The starting design is a 114-residue nanobody modelled against restriction endonuclease subunit S from Lactobacillus delbrueckii. The target sequence may represent one domain of that protein.

Target: WEWVRLGDVTRILMGQAPKGDTVSSNKENGIEFHQGKTFFGPKVIQRSDKYTSQDNKIIDAGTIVMAVRAPVGNVNLCDRKIYIGRGLAGIKPLKSGVNLLYLYNYLLTRKTHFESQATGSTFKAINGKIIENEVVPLPPLA

Starting design: DVQLQESGGGLVQAGGSLRLSCAASGSILDFESIGWWRQAPGKEREFVARIVPGETTDLADSVKGRFTISIDSAENTLALQMNRLKPEDTAVYYCFALGSSIYWGQGTQVTVSS

Here is the predicted structure of the unmutated complex.
Amino acid sequence: WEWVRLGDVTRILMGQAPKGDTVSSNKENGIEFHQGKTFFGPKVIQRSDKYTSQDNKIIDAGTIVMAVRAPVGNVNLCDRKIYIGRGLAGIKPLKSGVNLLYLYNYLLTRKTHFESQATGSTFKAINGKIIENEVVPLPPLA
Amino acid sequence: DVQLQESGGGLVQAGGSLRLSCAASGSILDFESIGWWRQAPGKEREFVARIVPGETTDLADSVKGRFTISIDSAENTLALQMNRLKPEDTAVYYCFALGSSIYWGQGTQVTVSS
Repeated sequence: WEWVRLGDVTRILMGQAPKGDTVSSNKENGIEFHQGKTFFGPKVIQRSDKYTSQDNKIIDAGTIVMAVRAPVGNVNLCDRKIYIGRGLAGIKPLKSGVNLLYLYNYLLTRKTHFESQATGSTFKAINGKIIENEVVPLPPLA
Repeated sequence: DVQLQESGGGLVQAGGSLRLSCAASGSILDFESIGWWRQAPGKEREFVARIVPGETTDLADSVKGRFTISIDSAENTLALQMNRLKPEDTAVYYCFALGSSIYWGQGTQVTVSS
């Protein structure tokens, strides 16, 4: 078994709050927007009720979405293009890197670890550096 | 190693119907999400519909009320029933699955004439 940095086998995108005037409940006004984990399903992210015309924080299918602001560490799979806000990060395996479902299941076991690394007073958070520096065991070939 | 194969595309008049099918080499119920995307000429591929097996069904707003997505577990196929077709539904339709990776079919052409 080989231990690697998550940042070395994935592409990580930290979410960002869109400008308030770009956000609407009208689905004709842009891309589905997720501020935090509100619409996480059991495994796959469900449809939100907000949209944004901003395009600088879009993730695509095959991305793991992690909650990064209180509560921290919950994960879901993303199966479409969505805009992610400050409460979320996207974690996408590099093309020849780690298996998506292996990584998803590993990160499910890491919630308490991420919670222990969260900083802040009332609304604890983790940053991209904490996510990038997470160590992941890779099983031998097959 | 997952193979997806679409069928059922063709030419249809506006207001008509088509049924697309997608056969999978593995069990369809084992995917985390399975569905349909489409790509019109000169446009990016866009979401049409998906099923999270055992959980939810979700459709793009542009097709709600006209399209129905379903799984036939006995035949191990995914279907897209398309009713009240419009010229703007003209596109190549792709079967899509999310599993250990992202899997795409080769696509089937749907053309809606006025």

Residues are numbered sequentially along each chain, without an antibody numbering scheme. All structures and changes in binding are computed predictions, and none has been checked by experiment.

The nanobody gathers its three CDR loops around target D79, which takes a hydrogen bond from S33 in CDR1, forms a salt bridge with R50 in CDR2, and lies against F96 and L98 in CDR3. Binder E32 pairs with target K43, and binder D58 with target R47. Further along CDR3, S100 makes a main-chain hydrogen bond with target L100, while I102 covers target A61 and G62. The framework also takes part, with W37 resting on target R80.

Each variant is made from, and compared with, the best design so far, called the template.

## Variant 1: G99L and I102F

Substituting G99L and I102F in CDR3 greatly reduces predicted binding. In the template, G99 only grazes target L100 and L101, and I102 sits against target A61 and G62. Both substitutions add bulk and may crowd the loop, but the variant has no reliable modelled position in which to check this. The starting design remains the template.

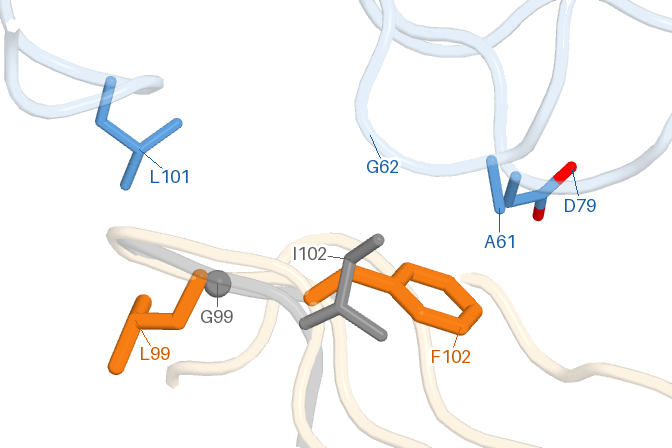
Substitutions I102F and G99L near target A61, G62, D79 and L101, with old side chains in gray, new ones in orange and target residues in blue. Throughout, dashed lines are the polar contacts of just the one model drawn; a bond that most other predictions lack is treated as absent in the text.

## Variant 2: D58E and S100A

The variant with D58E in CDR2 and S100A in CDR3 is predicted to bind more weakly. E58 keeps the salt bridge to target R47, and A100 keeps the backbone bond to target L100. The losses lie elsewhere: binder L59 no longer hydrogen-bonds to target R47, and binder E44 and D61 part from target K81 and K27. The longer glutamate may shift the nanobody, although alanine could also be responsible. Neither is kept.

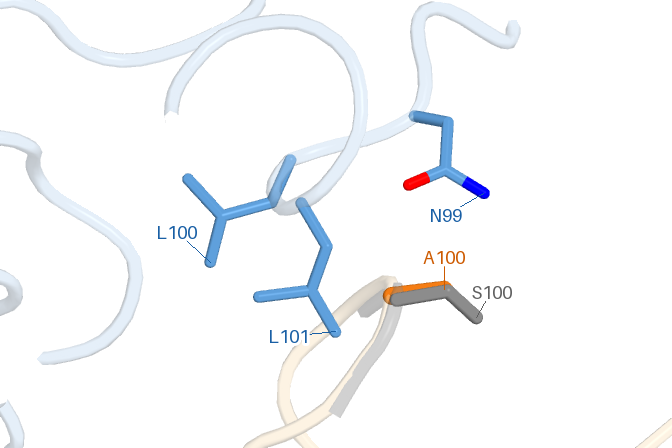
Substitution S100A beside target N99, L100 and L101.

## Variant 3: R50Y and S100Y

With R50Y and S100Y, predicted binding is sharply reduced. Tyrosine cannot supply the positive charge that R50 directs at target D79, and the second ring replaces a small residue where the two backbones meet. Either could explain why no dependable binding arrangement emerges, and the template stands.

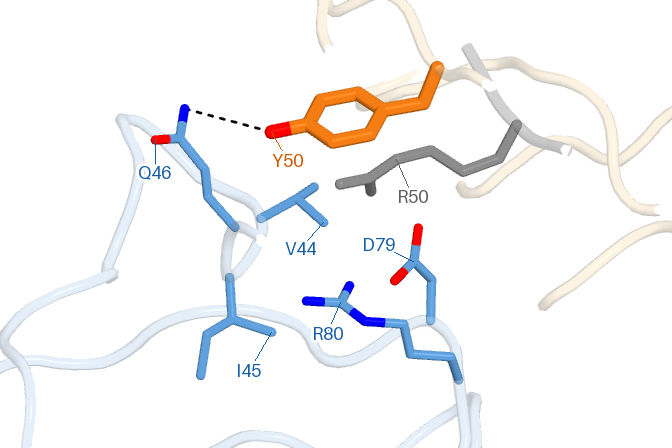
Substitution R50Y with target V44, I45, Q46, D79 and R80.

## Variant 4: D58P and L98Q

Combining D58P with L98Q gives much weaker predicted binding. Proline removes the charge facing target R47 and constrains the backbone, while glutamine puts a polar amide where L98 meets target D79 and L100. The new contacts cannot be modelled with confidence, so the cause stays open. Both substitutions are dropped.

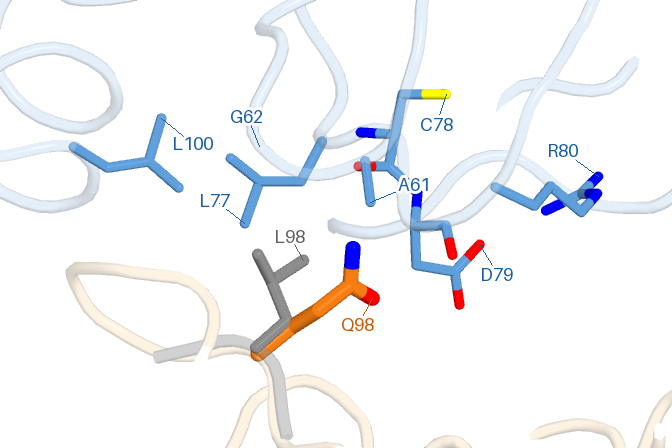
Substitution L98Q, overlaid on the template's pose, near target L77, C78, D79 and L100.

## Variant 5: T56L and G99P

Predicted binding falls steeply with T56L in CDR2 and G99P in CDR3. Neither original residue makes much contact: T56 brushes target Q46, and G99 skims target L100 and L101. Lost contacts therefore explain little. Exchanging flexible glycine for rigid proline may distort CDR3, but the variant's placement is too uncertain to tell, and it is set aside.

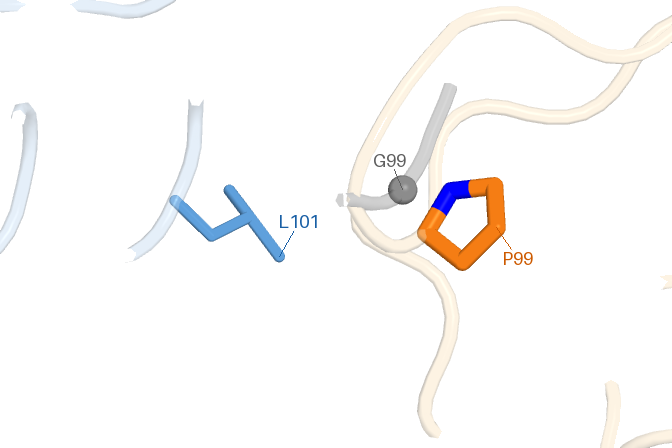
Substitution G99P next to target L101.

## Variant 6: L98I and S100R

The CDR3 pair L98I and S100R is predicted to bind far more weakly. Isoleucine is as hydrophobic as leucine but branches closer to the backbone, so it may fit differently against target D79 and L100. Arginine adds a long, charged chain at the main-chain hydrogen bond. No trustworthy complex is obtained, and the template is retained.

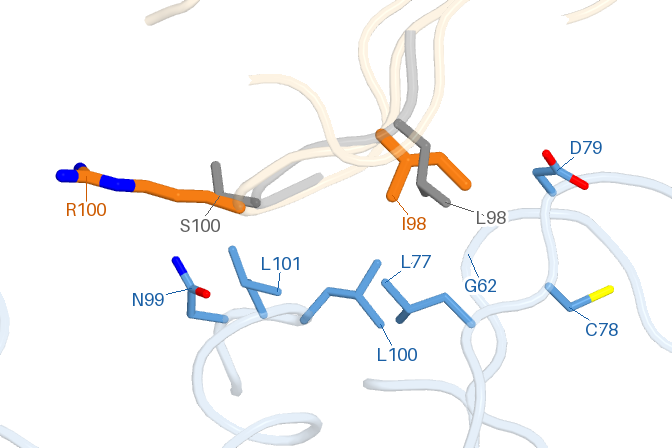
Substitutions L98I and S100R near target L77, D79, N99, L100 and L101.

## Variant 7: E32L and E55D

Introducing E32L in CDR1 and E55D in CDR2 strongly reduces predicted binding. Leucine might seem suited to target L77 and L101, which E32 touches, but it has a different shape and cannot form the salt bridge to target K43. Aspartate shortens the side chain that reaches target P42. With the variant's position unresolved, these effects cannot be separated, and neither substitution is adopted.

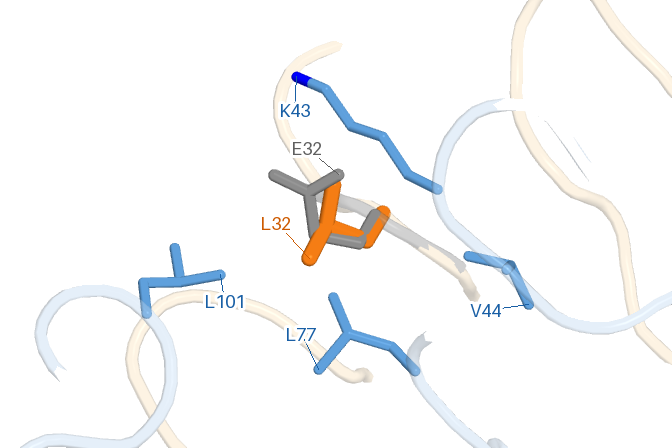
Substitution E32L among target K43, V44, L77 and L101.

## Variant 8: R50L and S100Q

R50L together with S100Q produces a large drop in predicted binding. As in variant 3, target D79 loses its charged partner while binder position 100 grows, and the nanobody finds no well-defined seat. The repetition suggests that at least one of these features matters, without showing which. The template stays the same.

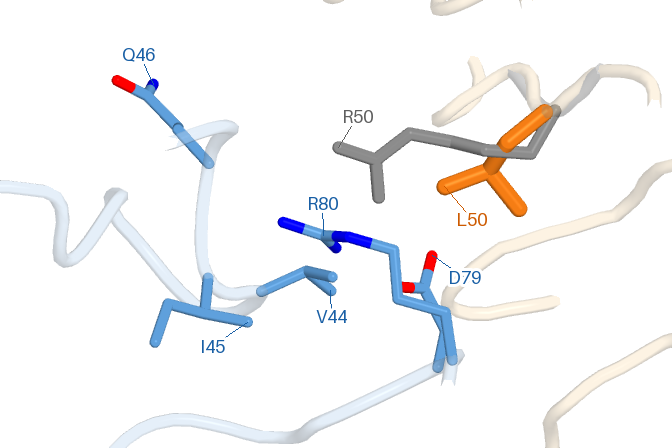
Substitution R50L, superimposed on the template's pose, with target V44, I45, Q46, D79 and R80.

## Variant 9: T56I and I102T

With T56I and I102T, predicted binding is improved. I56 remains at the fringe of the interface, just reaching target Q46. The smaller T102 keeps contact with target A61 but leaves G62, and binder R50 now lies against target D79 as well as pairing with its charge. Less bulk at 102 may let the nanobody settle more closely, though neither substitution is tested alone. Both enter the template.

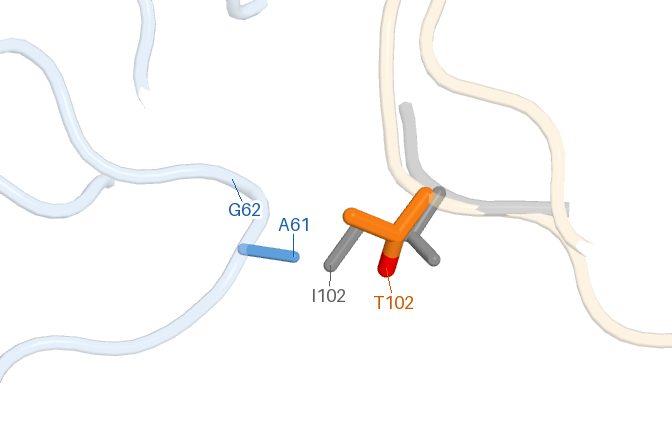
Substitution I102T beside target A61 and G62.

## Variant 10: S33G and S101I

Adding S33G in CDR1 and S101I in CDR3 greatly weakens predicted binding. Glycine lacks the hydroxyl with which S33 can hydrogen-bond to target D79, whereas S101 has only a glancing contact with target L100. The lost bond is a plausible cause, but the complex is poorly defined and isoleucine's bulk may contribute. Variant 9 remains the template.

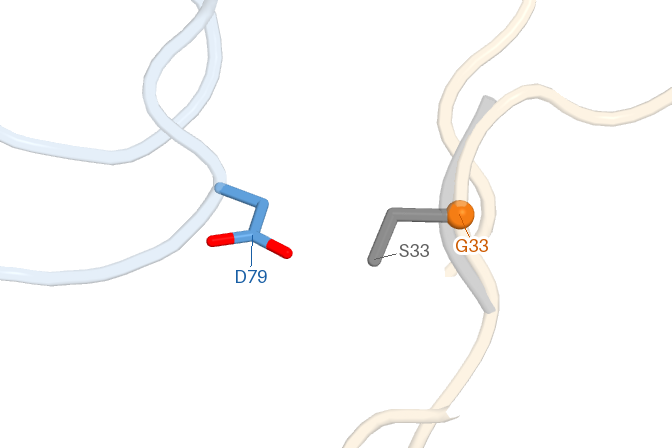
Substitution S33G, placed on the template's pose, beside target D79.

## Variant 11: E32P and S100G

The variant carrying E32P and S100G is predicted to bind more tightly. P32 still lies against target K43, L77 and L101, so the packing survives and the salt bridge to K43 appears dispensable here. Proline's compact ring may suit this largely nonpolar patch and steady CDR1 in a way that the leucine of variant 7 would not. G100 preserves the bond to target L100, which needs only backbone atoms. The gain belongs to the pair, and both are carried forward.

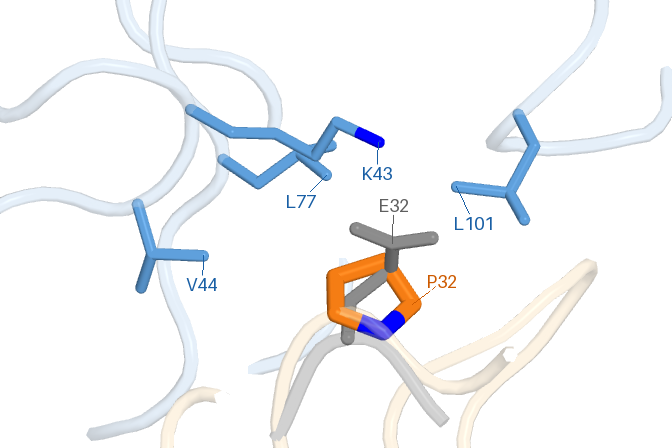
Substitution E32P with target K43, V44, L77 and L101.

## Variant 12: L98D and G99A

Predicted binding is much reduced by L98D and G99A. In this template, L98 contacts target L77, D79 and L100. Aspartate would remove hydrophobic surface and bring a negative charge close to target D79, while alanine would restrict the neighbouring backbone. These are inferences, since the variant cannot be placed reliably. The template is unchanged.

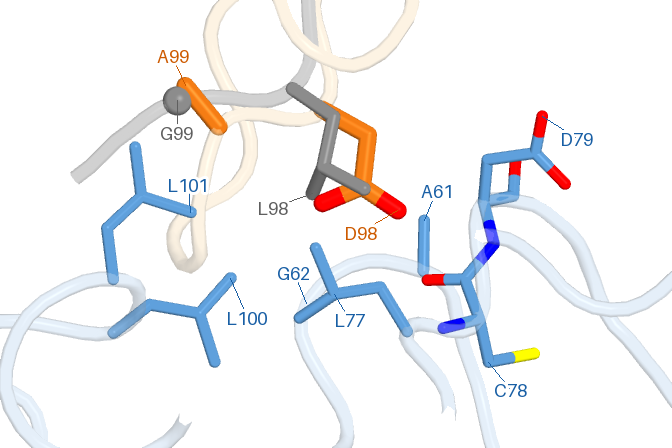
Substitutions L98D and G99A, overlaid on the template's pose, near target L77, D79, L100 and L101.

## Variant 13: R50Y and T102L

Pairing R50Y with T102L lowers predicted binding by a wide margin. The template's R50 both forms a salt bridge with target D79 and hydrogen-bonds to the backbone of target I45. Removing its charge again accompanies an uncertain complex, this time with binder position 100 untouched. That strengthens the case for a cation, although the larger leucine beside target A61 may also cost something. Neither substitution is retained.

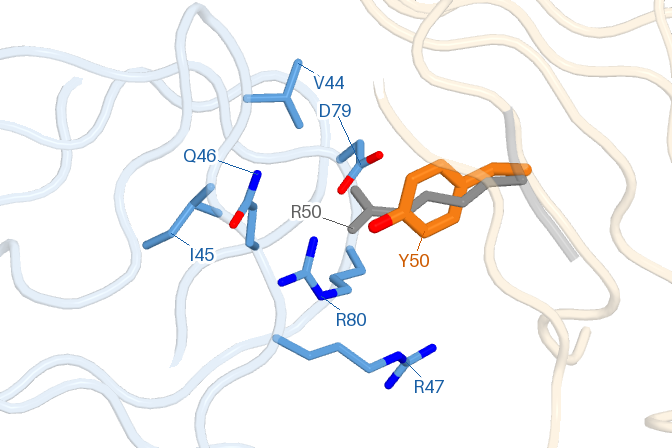
Substitution R50Y near target I45, R47, D79 and R80.

## Variant 14: R50K and D58N

The CDR2 substitutions R50K and D58N improve predicted binding. K50 keeps the packing and salt bridge with target D79 and remains near the like charge of target R80, but loses the bond to target I45. N58 gives up the salt bridge to target R47 and has no persistent contact. Binder D61 and L98 also lose their packing against target K27 and L77, respectively.

These contacts do not explain the gain. They do suggest that lysine can fill arginine's role at 50 and that an acid at 58 is optional. This variant becomes the template.

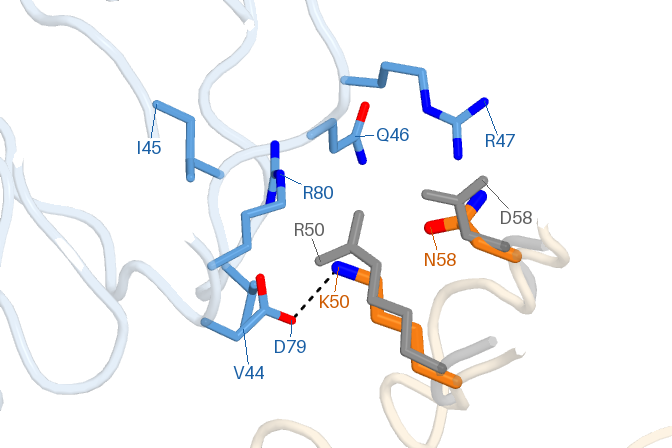
Substitutions R50K and D58N with target V44, I45, Q46, R47, D79 and R80.

## Variant 15: K50H and L98T

With K50H and L98T, the nanobody is predicted to bind far more weakly. Histidine is shorter than lysine and mostly uncharged at neutral pH, making it a less likely partner for target D79. Threonine offers target L100 less nonpolar surface than leucine does. No convincing pose is available to distinguish these effects, and variant 14 is kept.

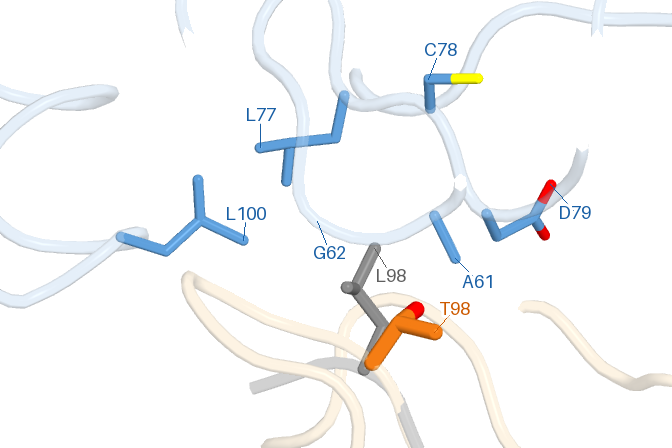
Substitution L98T, superimposed on the template's pose, near target L77, C78, D79 and L100.

## Variant 16: F96W and G99N

F96W and G99N, both in CDR3, reduce predicted binding. F96 rests on target A61, whereas the larger W96 meets target D79, and framework W37 loses its contact with target R80. N99 touches target L100 and L101 as lightly as glycine does. The rearrangement points toward the larger ring, but an effect of asparagine on the loop cannot be excluded. Neither is carried forward.

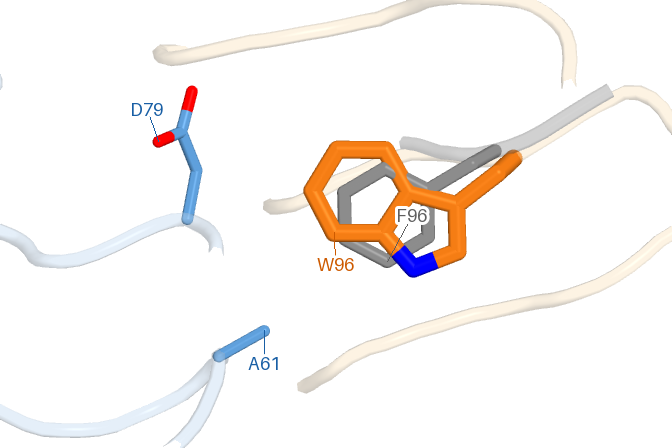
Substitution F96W with target A61 and D79.

## The resulting design

Variant 14 is the best design overall and is predicted to bind far more tightly than the start. It carries E32P, R50K, T56I, D58N, S100G and I102T.

Final design: DVQLQESGGGLVQAGGSLRLSCAASGSILDFPSIGWWRQAPGKEREFVAKIVPGEITNLADSVKGRFTISIDSAENTLALQMNRLKPEDTAVYYCFALGGSTYWGQGTQVTVSS

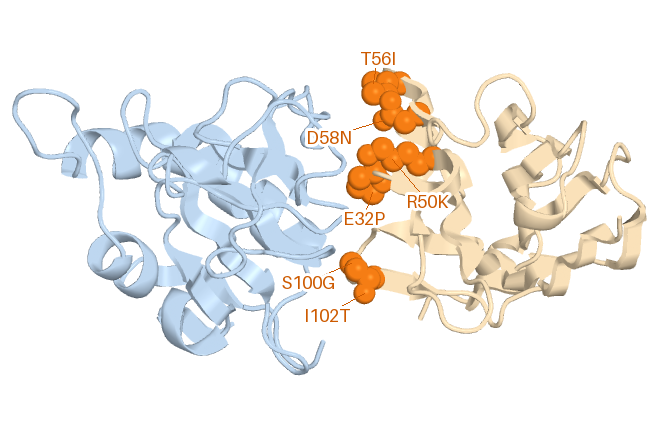
The whole final complex, with the target in pale blue, the binder in pale orange and side chains that differ from the start as orange spheres.

The final interface is modelled with confidence and centres on target D79. Around this acid, the predictions favor a positive side chain at binder position 50, a hydrogen-bonding serine at 33, and leucine at 98, which also reaches target L100. To either side they favor compact residues: proline at 32 against target K43, L77 and L101, glycine at 100 where the backbones pair, and threonine at 102, which shares target A61 with F96. Binder W37, V52 and E55 add packing on target R80, V44 and P42, respectively, and binder D61 forms a salt bridge with target K27.

The predictions disfavor variants that remove the charge at 50 or the hydroxyl at 33, replace L98 or G99, or enlarge binder positions 96, 100 or 102. Because every substitution comes with a partner, each of these preferences is tentative. Taken together, they favor keeping the charge pairing and hydrogen bond at target D79 and fitting modest side chains around them, while the salt bridges from binder positions 32 and 58 can be given up.